Case Study: An Antibody Fv on the Helix and Strand Face of a Bacterial Acylphosphatase

The binder covers a two-part surface. One part is a helix that presents acidic side chains beside a greasy patch of leucine, alanine, isoleucine, tryptophan and methionine. The other is a neighboring strand, mostly small and polar, with a lysine at one end. The target is an acylphosphatase from Chitinophagaceae, possibly one domain of it; acylphosphatases are small enzymes that hydrolyze acyl phosphates. The binder is an antibody Fv. Every structure and every binding outcome below was computed from predicted interfaces, and none has been measured.

Target sequence: MQKTVAITVRGKVQGVWFRRYTLEKAQQLLLTGTVRNTPDGDVAVVATGTEDQLADFIEWCWMGSPKSKVTSVTVEDKELQKFEGFEVVR

Starting binder, heavy then light chain: VH: EVQLVESGPSLVKPSQTLSLTCSVTGDSITSGFWNWIRKFPGNKLEFMGYIYYFGNTNYKPSLKSRISITRDTSKNQYFLQLNSVTAEDTATYYCARLKLSGLGGPSGKDYWGQGTSVTVSS VL: DIQMTQTTSSLSASLGDGITISCRASQDIGKSLNWYQQKPDGTVKLLIYYASLLYSGVPSRFSGSGSGTDYSLTISNLEQEDIATYFCQQLKSLPWTFGGGTKLEIK

This is the structural model for those sequences.
């Protein structure tokens, strides 16, 4: 059963290849959706997958990329949204 | 079954370093987030920090100058060092893994040790 | 840091009663909140995660609710084994923080 969540990752998360590592992890977990940097210095993810896939992904978000320092991960349920794949946007 | 067991001295003198060990069985500390949390007299709980993937750490900022969390993956143990202790560091110390999200179902990923009482006194 | 406040530090109730324990956050924590039980012997167990989800092995007489800044733990049909101190914890942002605890005693 698939669901969609919006995830906001805060900390030292821009300029550290975070979005590139997010793309790789999402593809490994068979997630679809998007990842982007926000003007406020955060990383925003919209991801669709099963509950187990999303749980593994949220745990990964707390780890982040090798040079990142994650201090906050928040998750918001969204209406189911389908994507063709996972992509880095804007 | 995952078990966490704290060990170390129950009495430490002021200005010394408090050193504690968390021994973990039933799960590998090479993945996940492994915490130190303490409870003061009067029941106040304080997150101190954690160690996670590749030995990276995050510490509560107010402790950052005195705390070190390390691990020995071959023994499946992780450690707390707290330098320059005072009586205000008297507490019960817990090692723990915490449930970090509402996803992934209602079991696993939350484990606490029994706690070890440490008194800082001359 | 996000402060977590449990205004009631102790409660006394009878077997079979229901009680509600409140927890307030200093800012919106988006339901990133756990409830723990600490028994008198010091053992700590997770009861409720993500504000309202029951952890495995926890009796259904425990429930949680709330959103934004205001959260509650409800225990119905109190039993002797429920003598404990109950803590909330936010997990939105580091450092993670706990409420001051609410000690439950059975009259």
């Amino acid at each position: 059963m698939q669901k969609t969540v919006a995830i906001t990752v805060r900390g030292k998360v821009q300029g550290v290849w975070f979005r590139r590592y997010t793309l790789e992890k999402a593809q490994q977990l068979l997630l679809t959706g998007t990842v982007r940097n926000t003007p406020d210095g955060d990383v925003a993810v919209v991801a669709t997958g099963t509950e187990d896939q999303l749980a593994d992904f949220i745990e990964w978000c707390w780890m982040g990329s090798p040079k990142s320092k994650v201090t906050s991960v928040t998750v918001e349920d969204k209406e189911l949204q389908k994507f063709e794949g996972f992509e880095v946007v804007r | 079954e995952v078990q966490l067991v704290e060990s170390g001295p129950s009495l430490v003198k002021p200005s010394q370093t408090l050193s504690l060990t968390c021994s973990v069985t039933g799960d590998s500390i090479t993945s996940g987030f492994w915490n130190w949390i303490r409870k003061f007299p009067g029941n106040k709980l304080e997150f101190m920090g954690y160690i996670y993937y590749f030995g990276n750490t995050n510490y509560k900022p107010s402790l950052k100058s005195r705390i070190s969390i390390t691990r020995d993956t071959s023994k499946n143990q992780y450690f707390l060092q707290l330098n320059s202790v005072t009586a205000e560091d008297t507490a019960t110390y817990y090692c723990a893994r915490l449930k970090l999200s509402g996803l992934g179902g209602p079991s696993g990923k939350d484990y606490w040790g029994q706690g070890t009482s440490v008194t800082v006194s001359s | 840091d996000i402060q977590m406040t449990q205004t009631t530090s102790s409660l006394s109730a009878s077997l079979g009663d229901g009680i509600t324990i409140s927890c307030r956050a200093s800012q919106d924590i988006g339901k990133s909140l756990n409830w723990y039980q600490q028994k008198p012997d010091g053992t700590v167990k997770l009861l409720i995660y993500y504000a309202s989800l029951l952890y495995s092995g926890v009796p259904s007489r425990f429930s949680g609710s709330g959103s934004g800044t205001d959260y509650s733990l409800t225990i119905s049909n109190l039993e002797q084994e429920d003598i404990a101190t109950y803590f909330c914890q936010q997990l939105k942002s580091l450092p993670w923080t706990f409420g001051g605890g609410t000690k439950l005693e059975i009259k």

Residues marked H: or L: belong to the binder's heavy or light chain; unmarked residues belong to the target. Numbering runs sequentially along each chain and is not an antibody scheme. In the starting model, H:Phe33 and H:Tyr52 lay on the helix around Met63, H:Arg97 and H:Lys109 formed salt bridges with Glu59, and H:Leu103 filled the greasy patch from Leu54 to Ile58. L:Leu94 and L:Trp96 packed on Trp62, while the rest of CDR-L3 followed the strand at Ser72 and Thr74. This design was the first parent.

1. Put simply, H:leucine 100 to methionine with L:leucine 94 to tyrosine was predicted to make the binder stick to the target less tightly than the parent. In CDR-H3, methionine kept the packing on Trp62 and added Glu59. In CDR-L3, leucine had packed on Trp62 and Thr71; tyrosine kept only the backbone pairing with Thr71. H:Thr57 also lost its backbone hydrogen bond to Lys69. Tyrosine's polar hydroxyl may have suited this greasy spot poorly, though the replacements were not separated. The parent stood.

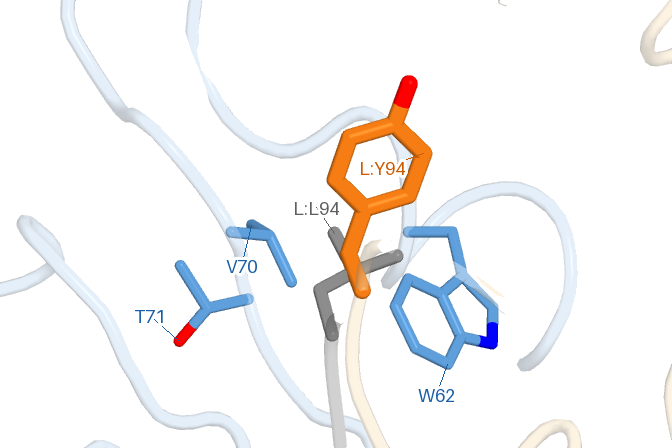
L:leucine 94 to tyrosine near Trp62, Val70 and Thr71, with the old side chain gray, the new one orange and the target's residues blue. In every panel, a dashed line is a polar contact in that particular model; some don't hold up in repeat predictions, and the text doesn't count them.

2. In comparison to the parent, the mutant carrying H:leucine 103 to glutamine, L:lysine 92 to aspartate and L:serine 93 to tyrosine showed a large predicted loss of affinity. H:Leu103 had packed on Lys3, Glu51, Leu54, Ala55 and Ile58; L:Lys92 had packed on Thr74, and L:Ser93 had hydrogen-bonded to Ser72. The model could not place this mutant reliably, so its new contacts cannot be read. Polar glutamine was probably a poor match for the greasy patch, but the three effects remain entangled. The parent was kept.

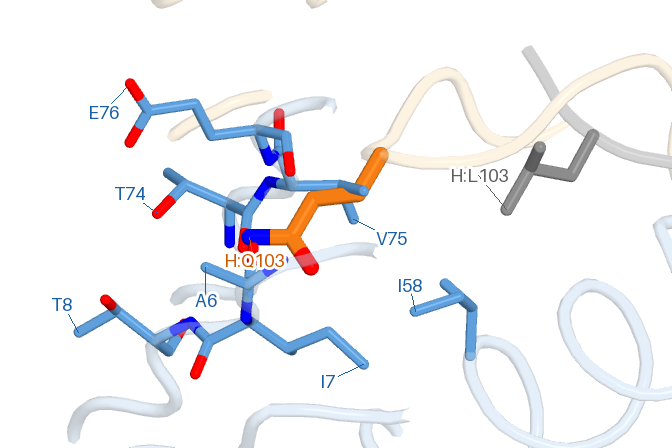
H:leucine 103 to glutamine, laid onto the earlier design's pose, near Ile58, Thr74 and Val75.

3. Consider H:tyrosine 53 to glutamate with L:lysine 92 to tyrosine. Relative to the parent, the predicted affinity of this mutant was raised. In CDR-H2, Tyr53 had packed on Met63, whereas glutamate formed a salt bridge with Lys25. L:Tyr92 kept lysine's contacts, a backbone hydrogen bond to Ser72 and packing on Thr74. H:Tyr50 gained a hydrogen bond to the backbone of Trp62, while L:Ser93 lost its bond to Ser72. The new opposite-charge pair may have helped, but the two replacements came together. Both were carried forward in the new parent.

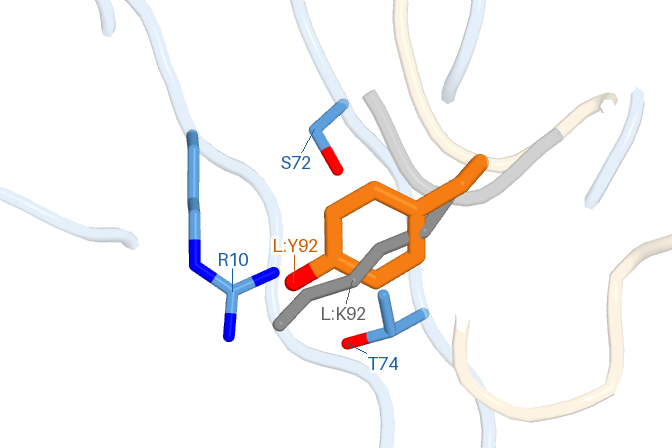
L:lysine 92 to tyrosine near Arg10, Ser72 and Thr74.

4. As a variant of the parent, the mutant with H:glycine 102 to aspartate and H:glycine 105 to leucine was predicted to be a far weaker binder of the target. Both CDR-H3 glycines had only grazed Glu51. Aspartate now grazed Ile58, and leucine packed on Glu51 and Ala55. Meanwhile H:Tyr50 lost its contacts with Trp62 and Met63, and H:Tyr52 lost Glu59. Bulk and negative charge beside an acidic stretch may have pushed the loop out of place; which replacement mattered more is unknown. The parent was retained.

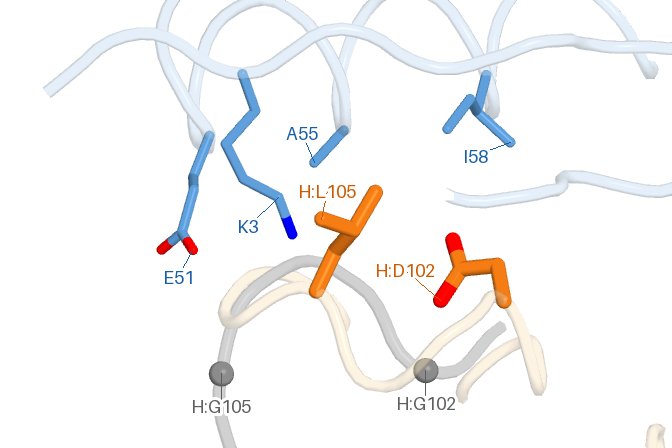
H:glycine 102 to aspartate and H:glycine 105 to leucine near Glu51, Ala55 and Ile58, with the old binder laid onto the new pose.

5. Put simply, H:glutamate 53 to asparagine, H:serine 101 to lysine and H:glycine 105 to alanine together were predicted to make the binder stick to the target far less tightly. Asparagine gave up the salt bridge with Lys25 and packed on Met63. Lysine 101 lost serine's light touch on Ile58, and alanine 105 merely brushed Asp52. H:Lys99 gained a salt bridge with Glu59, yet H:Tyr50 again lost Trp62 and Met63. Asparagine carries no charge to answer Lys25, a plausible part of the loss. The parent did not change.

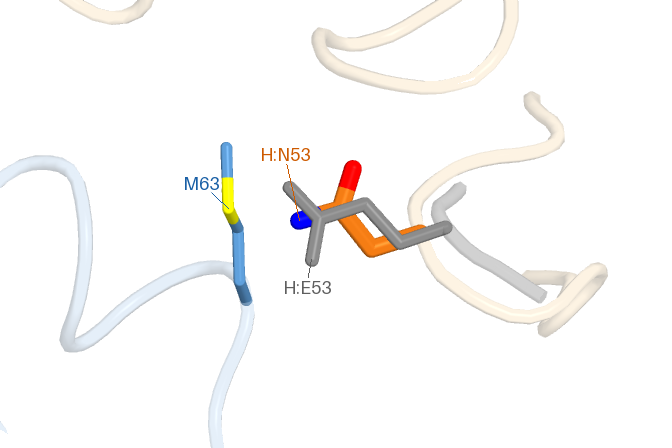
H:glutamate 53 to asparagine near Met63, with the old binder laid onto the new pose.

6. In comparison to the parent, the mutant carrying H:proline 106 to aspartate and L:serine 93 to isoleucine showed a predicted loss of affinity. Position H:106 had no steady target contact before or after, and L:93 packed on Ser72 in both forms. The changes lay elsewhere: H:Tyr50 lost Met63 and H:Tyr52 lost Glu59 and Trp60, while H:Glu53 gained Met63. These contacts do not explain the result clearly. The parent remained in place.

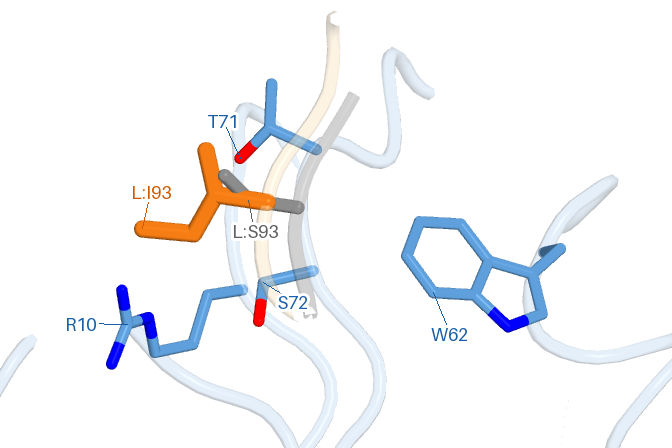
L:serine 93 to isoleucine near Arg10, Trp62, Thr71 and Ser72.

7. Consider H:leucine 103 to valine, H:lysine 109 to arginine and L:leucine 91 to isoleucine. Relative to the parent, the predicted affinity of this mutant was raised. Valine held Lys3, Leu54 and Ala55, giving up only Val5. Lysine 109 had bridged Asp56 and Glu59; arginine kept both, added a salt bridge with Asp52 and packed on Ala55. L:91 stayed at the margin, brushing Trp62 and Val73. Arginine's larger charged group probably suited this acidic cluster, although no mutant tested it alone. All three replacements passed into the new parent.

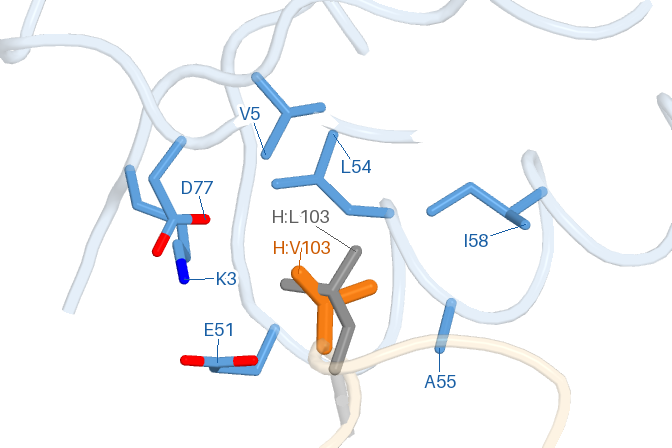
H:leucine 103 to valine near Lys3, Val5, Leu54, Ala55 and Ile58.

8. As a variant of the parent, the mutant with L:tyrosine 92 to valine and L:serine 93 to leucine was predicted to be a weaker binder of the target. Valine kept the backbone bond to Ser72 and the packing on Thr74, and added backbone pairing with Val73. Leucine 93 only skimmed Trp62, Thr71 and Ser72. On the heavy chain, Tyr50 lost Met63, Tyr52 lost Glu59, and Arg109 lost its bond to the backbone of Asp52. The local contacts give no clear reason for the decline. The parent was unchanged.

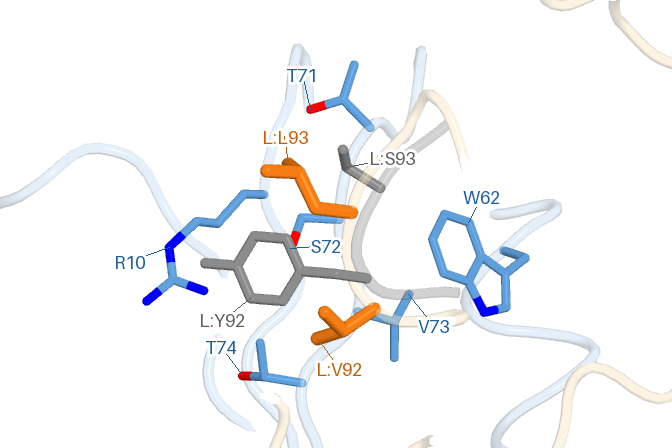
L:tyrosine 92 to valine and L:serine 93 to leucine near Trp62, Ser72, Val73 and Thr74.

9. Put simply, H:tyrosine 52 to methionine with L:tryptophan 96 to valine was predicted to make the binder stick to the target less tightly. Tyrosine 52 had packed on Glu59, Trp60 and Met63; methionine kept only Met63. Tryptophan 96 had packed on Trp62, and valine made no steady contact. The smaller, non-aromatic valine probably left Trp62 less well covered, though the methionine may have contributed. The parent was kept.

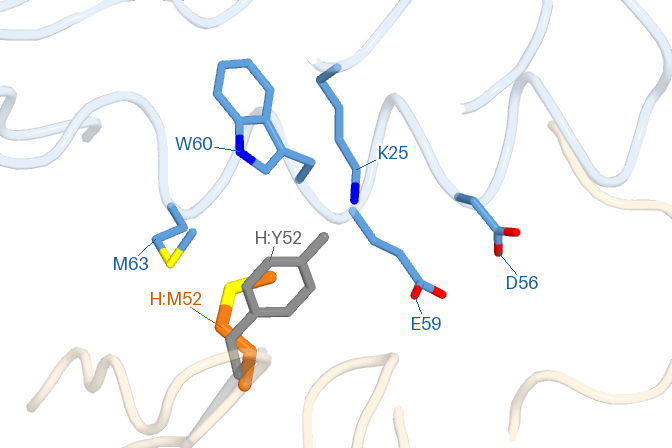
H:tyrosine 52 to methionine near Glu59, Trp60 and Met63.

10. In comparison to the parent, the mutant carrying H:glutamate 53 to tyrosine and L:serine 93 to glutamate showed a large predicted loss of affinity. Tyrosine, the residue first found at H:53, packed on Trp60 and Met63 but gave up the salt bridge with Lys25. Glutamate 93 made only slight contacts. H:Tyr50 lost Trp62 and Met63 as well. Losing the negative charge near Lys25 may have hurt, but the light-chain change shares the uncertainty. The parent held its place.

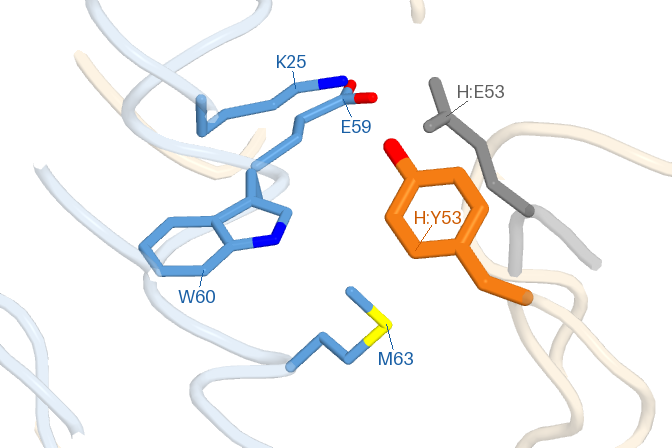
H:glutamate 53 to tyrosine near Lys25, Glu59, Trp60 and Met63.

11. Consider H:tyrosine 52 to aspartate with L:leucine 94 to proline. Relative to the parent, the predicted affinity of this mutant was lowered by a large margin. Tyrosine had packed on Glu59, Trp60 and Met63; leucine had packed on Trp62 and paired through its backbone with Thr71. No trustworthy placement emerged for the mutant, so the replacement contacts are unknown. An acid at H:52 would sit close to Glu59, a likely clash of like charges, but proline's share cannot be separated. The parent was retained.

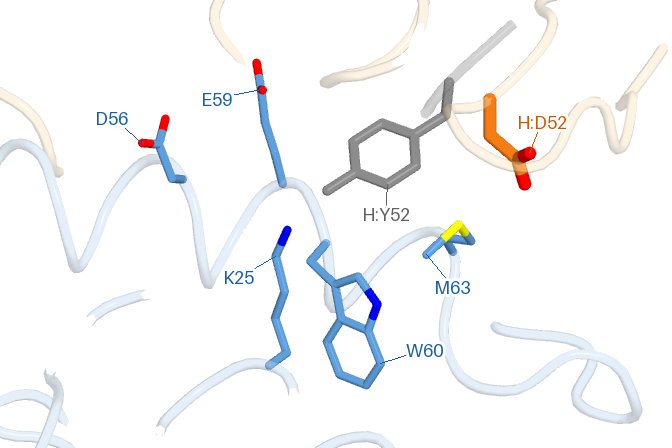
H:tyrosine 52 to aspartate near Asp56, Glu59, Trp60 and Met63.

12. As a variant of the parent, the mutant with H:phenylalanine 33 to proline and H:tyrosine 52 to alanine was predicted to be a stronger binder of the target. Both new side chains kept packing on Met63 but left Glu59, and their neighbors rearranged. H:Glu53 exchanged its salt bridge with Lys25 for a hydrogen bond to Trp60 and packing on Met63, while H:Phe54 reached Tyr21. Less bulk may have let CDR-H2 settle better; the pair was not tested apart. Both replacements entered the new parent.

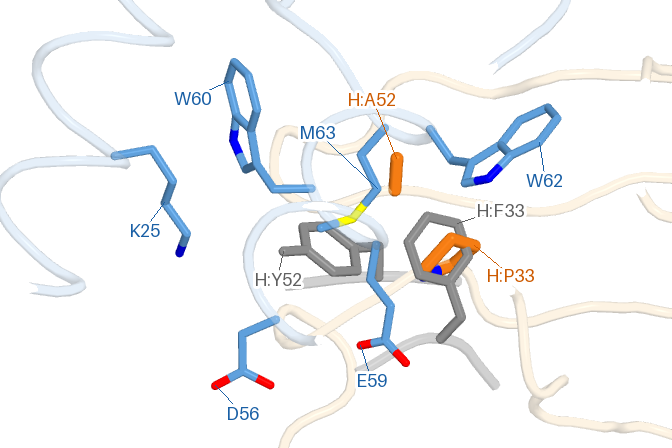
H:phenylalanine 33 to proline and H:tyrosine 52 to alanine near Glu59, Trp60, Trp62 and Met63.

13. Put simply, H:phenylalanine 54 to histidine, H:valine 103 to glycine and H:glycine 105 to glutamate were predicted to make the binder stick to the target less tightly. Histidine kept phenylalanine's packing on Tyr21 and Pro66. Valine 103 had packed on Glu51, Leu54, Ala55 and Ile58, whereas glycine only grazed Glu51. Glutamate 105 touched Glu51 and Asp52 lightly, and H:Arg109 lost its salt bridge with Asp52. Glycine's lack of a side chain probably left the greasy patch uncovered, with the added acid a possible second fault. The parent stayed.

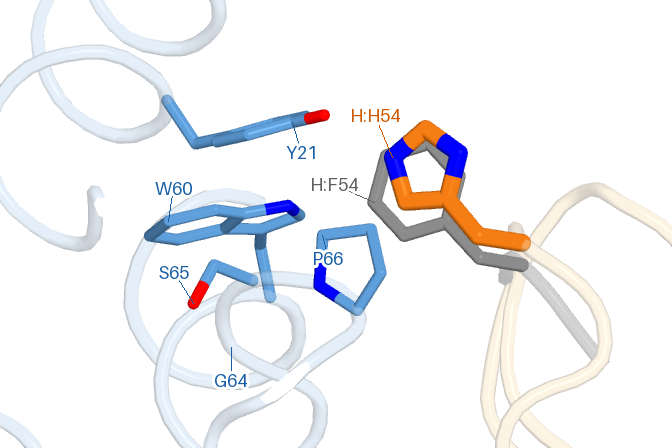
H:phenylalanine 54 to histidine near Tyr21, Trp60, Ser65 and Pro66.

14. In comparison to the parent, the mutant carrying H:threonine 30 to tyrosine and L:isoleucine 91 to valine showed about the same predicted affinity. Threonine had only brushed Met63, and tyrosine made no steady contact. L:91 touched Trp62 lightly in either form. H:Glu53 regained its salt bridge with Lys25, without visible benefit. Neither position seems to have carried much of the interface. The parent was not replaced.

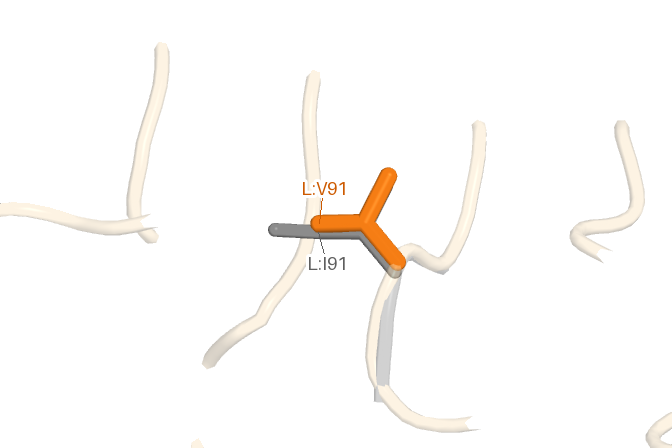
L:isoleucine 91 to valine, with no target residue close enough to be drawn.

15. Consider H:glycine 104 to asparagine with H:arginine 109 to asparagine. Relative to the parent, the predicted affinity of this mutant was lowered by a large margin. Glycine's backbone had hydrogen-bonded to Glu51, and arginine had bridged Asp52, Asp56 and Glu59 while packing on Ala55; neither asparagine kept a steady contact. H:Arg97 lost its salt bridge with Glu59 too. Uncharged asparagine could not replace arginine's attraction to the acids, a likely cause, though the change at H:104 may have added to it. The parent stood.

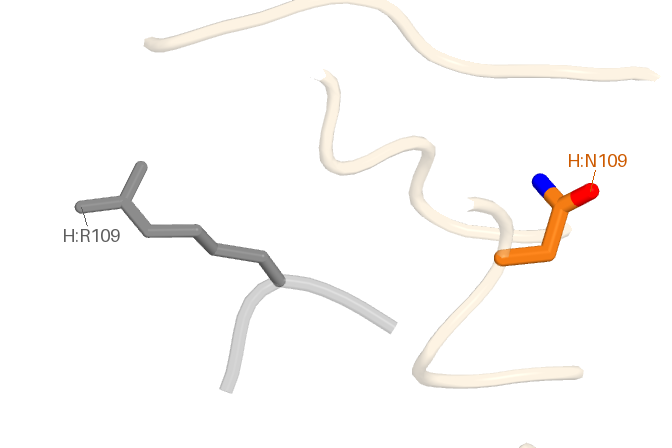
H:arginine 109 to asparagine, with the old binder laid onto the new pose and no target residue close enough to be drawn.

The best design overall was therefore the mutant of paragraph 12, predicted to bind far more strongly than the starting binder. It carried H:Pro33, H:Ala52, H:Glu53, H:Val103, H:Arg109, L:Ile91 and L:Tyr92.

Final binder, heavy then light chain: VH: EVQLVESGPSLVKPSQTLSLTCSVTGDSITSGPWNWIRKFPGNKLEFMGYIAEFGNTNYKPSLKSRISITRDTSKNQYFLQLNSVTAEDTATYYCARLKLSGVGGPSGRDYWGQGTSVTVSS VL: DIQMTQTTSSLSASLGDGITISCRASQDIGKSLNWYQQKPDGTVKLLIYYASLLYSGVPSRFSGSGSGTDYSLTISNLEQEDIATYFCQQIYSLPWTFGGGTKLEIK

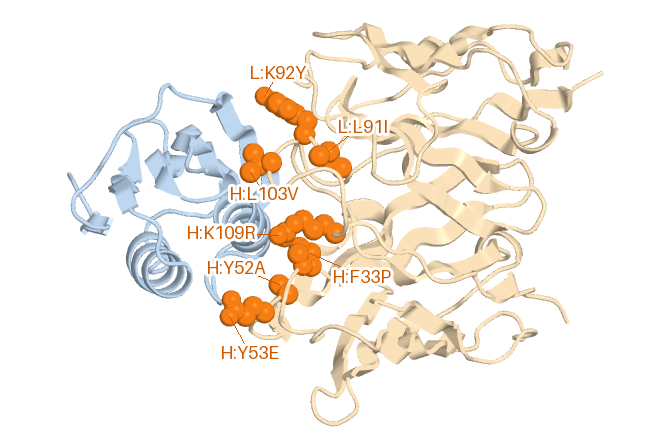
The whole final complex, with the target pale blue, the binder pale orange and the side chains that differ from the start shown as orange spheres.

What the predictions favor on this target begins with its acids. Asp52, Asp56 and Glu59 call for positive charge, supplied by H:Arg109 and H:Arg97; asparagine at H:109 accompanied a large loss. The greasy patch of Leu54, Ala55 and Ile58 favors a compact hydrophobic side chain at H:103: valine served well, while glutamine and glycine appeared only in weaker mutants. Around Met63, small nonpolar residues at H:33 and H:52 sufficed, and aspartate at H:52 is best avoided. Glutamate at H:53 outlasted both asparagine and tyrosine, whether it met Lys25 or Trp60.

On the light chain, the predictions favor leucine at L:94 and tryptophan at L:96 against Trp62, and tyrosine at L:92 beside Ser72 and Thr74. Serine at L:93 is worth keeping, since every replacement there fell in a weaker mutant. The same holds for the glycines at H:102, H:104 and H:105, where added bulk or acid near Glu51 looks risky. Because all these replacements were made in groups, each lesson about a single position remains provisional.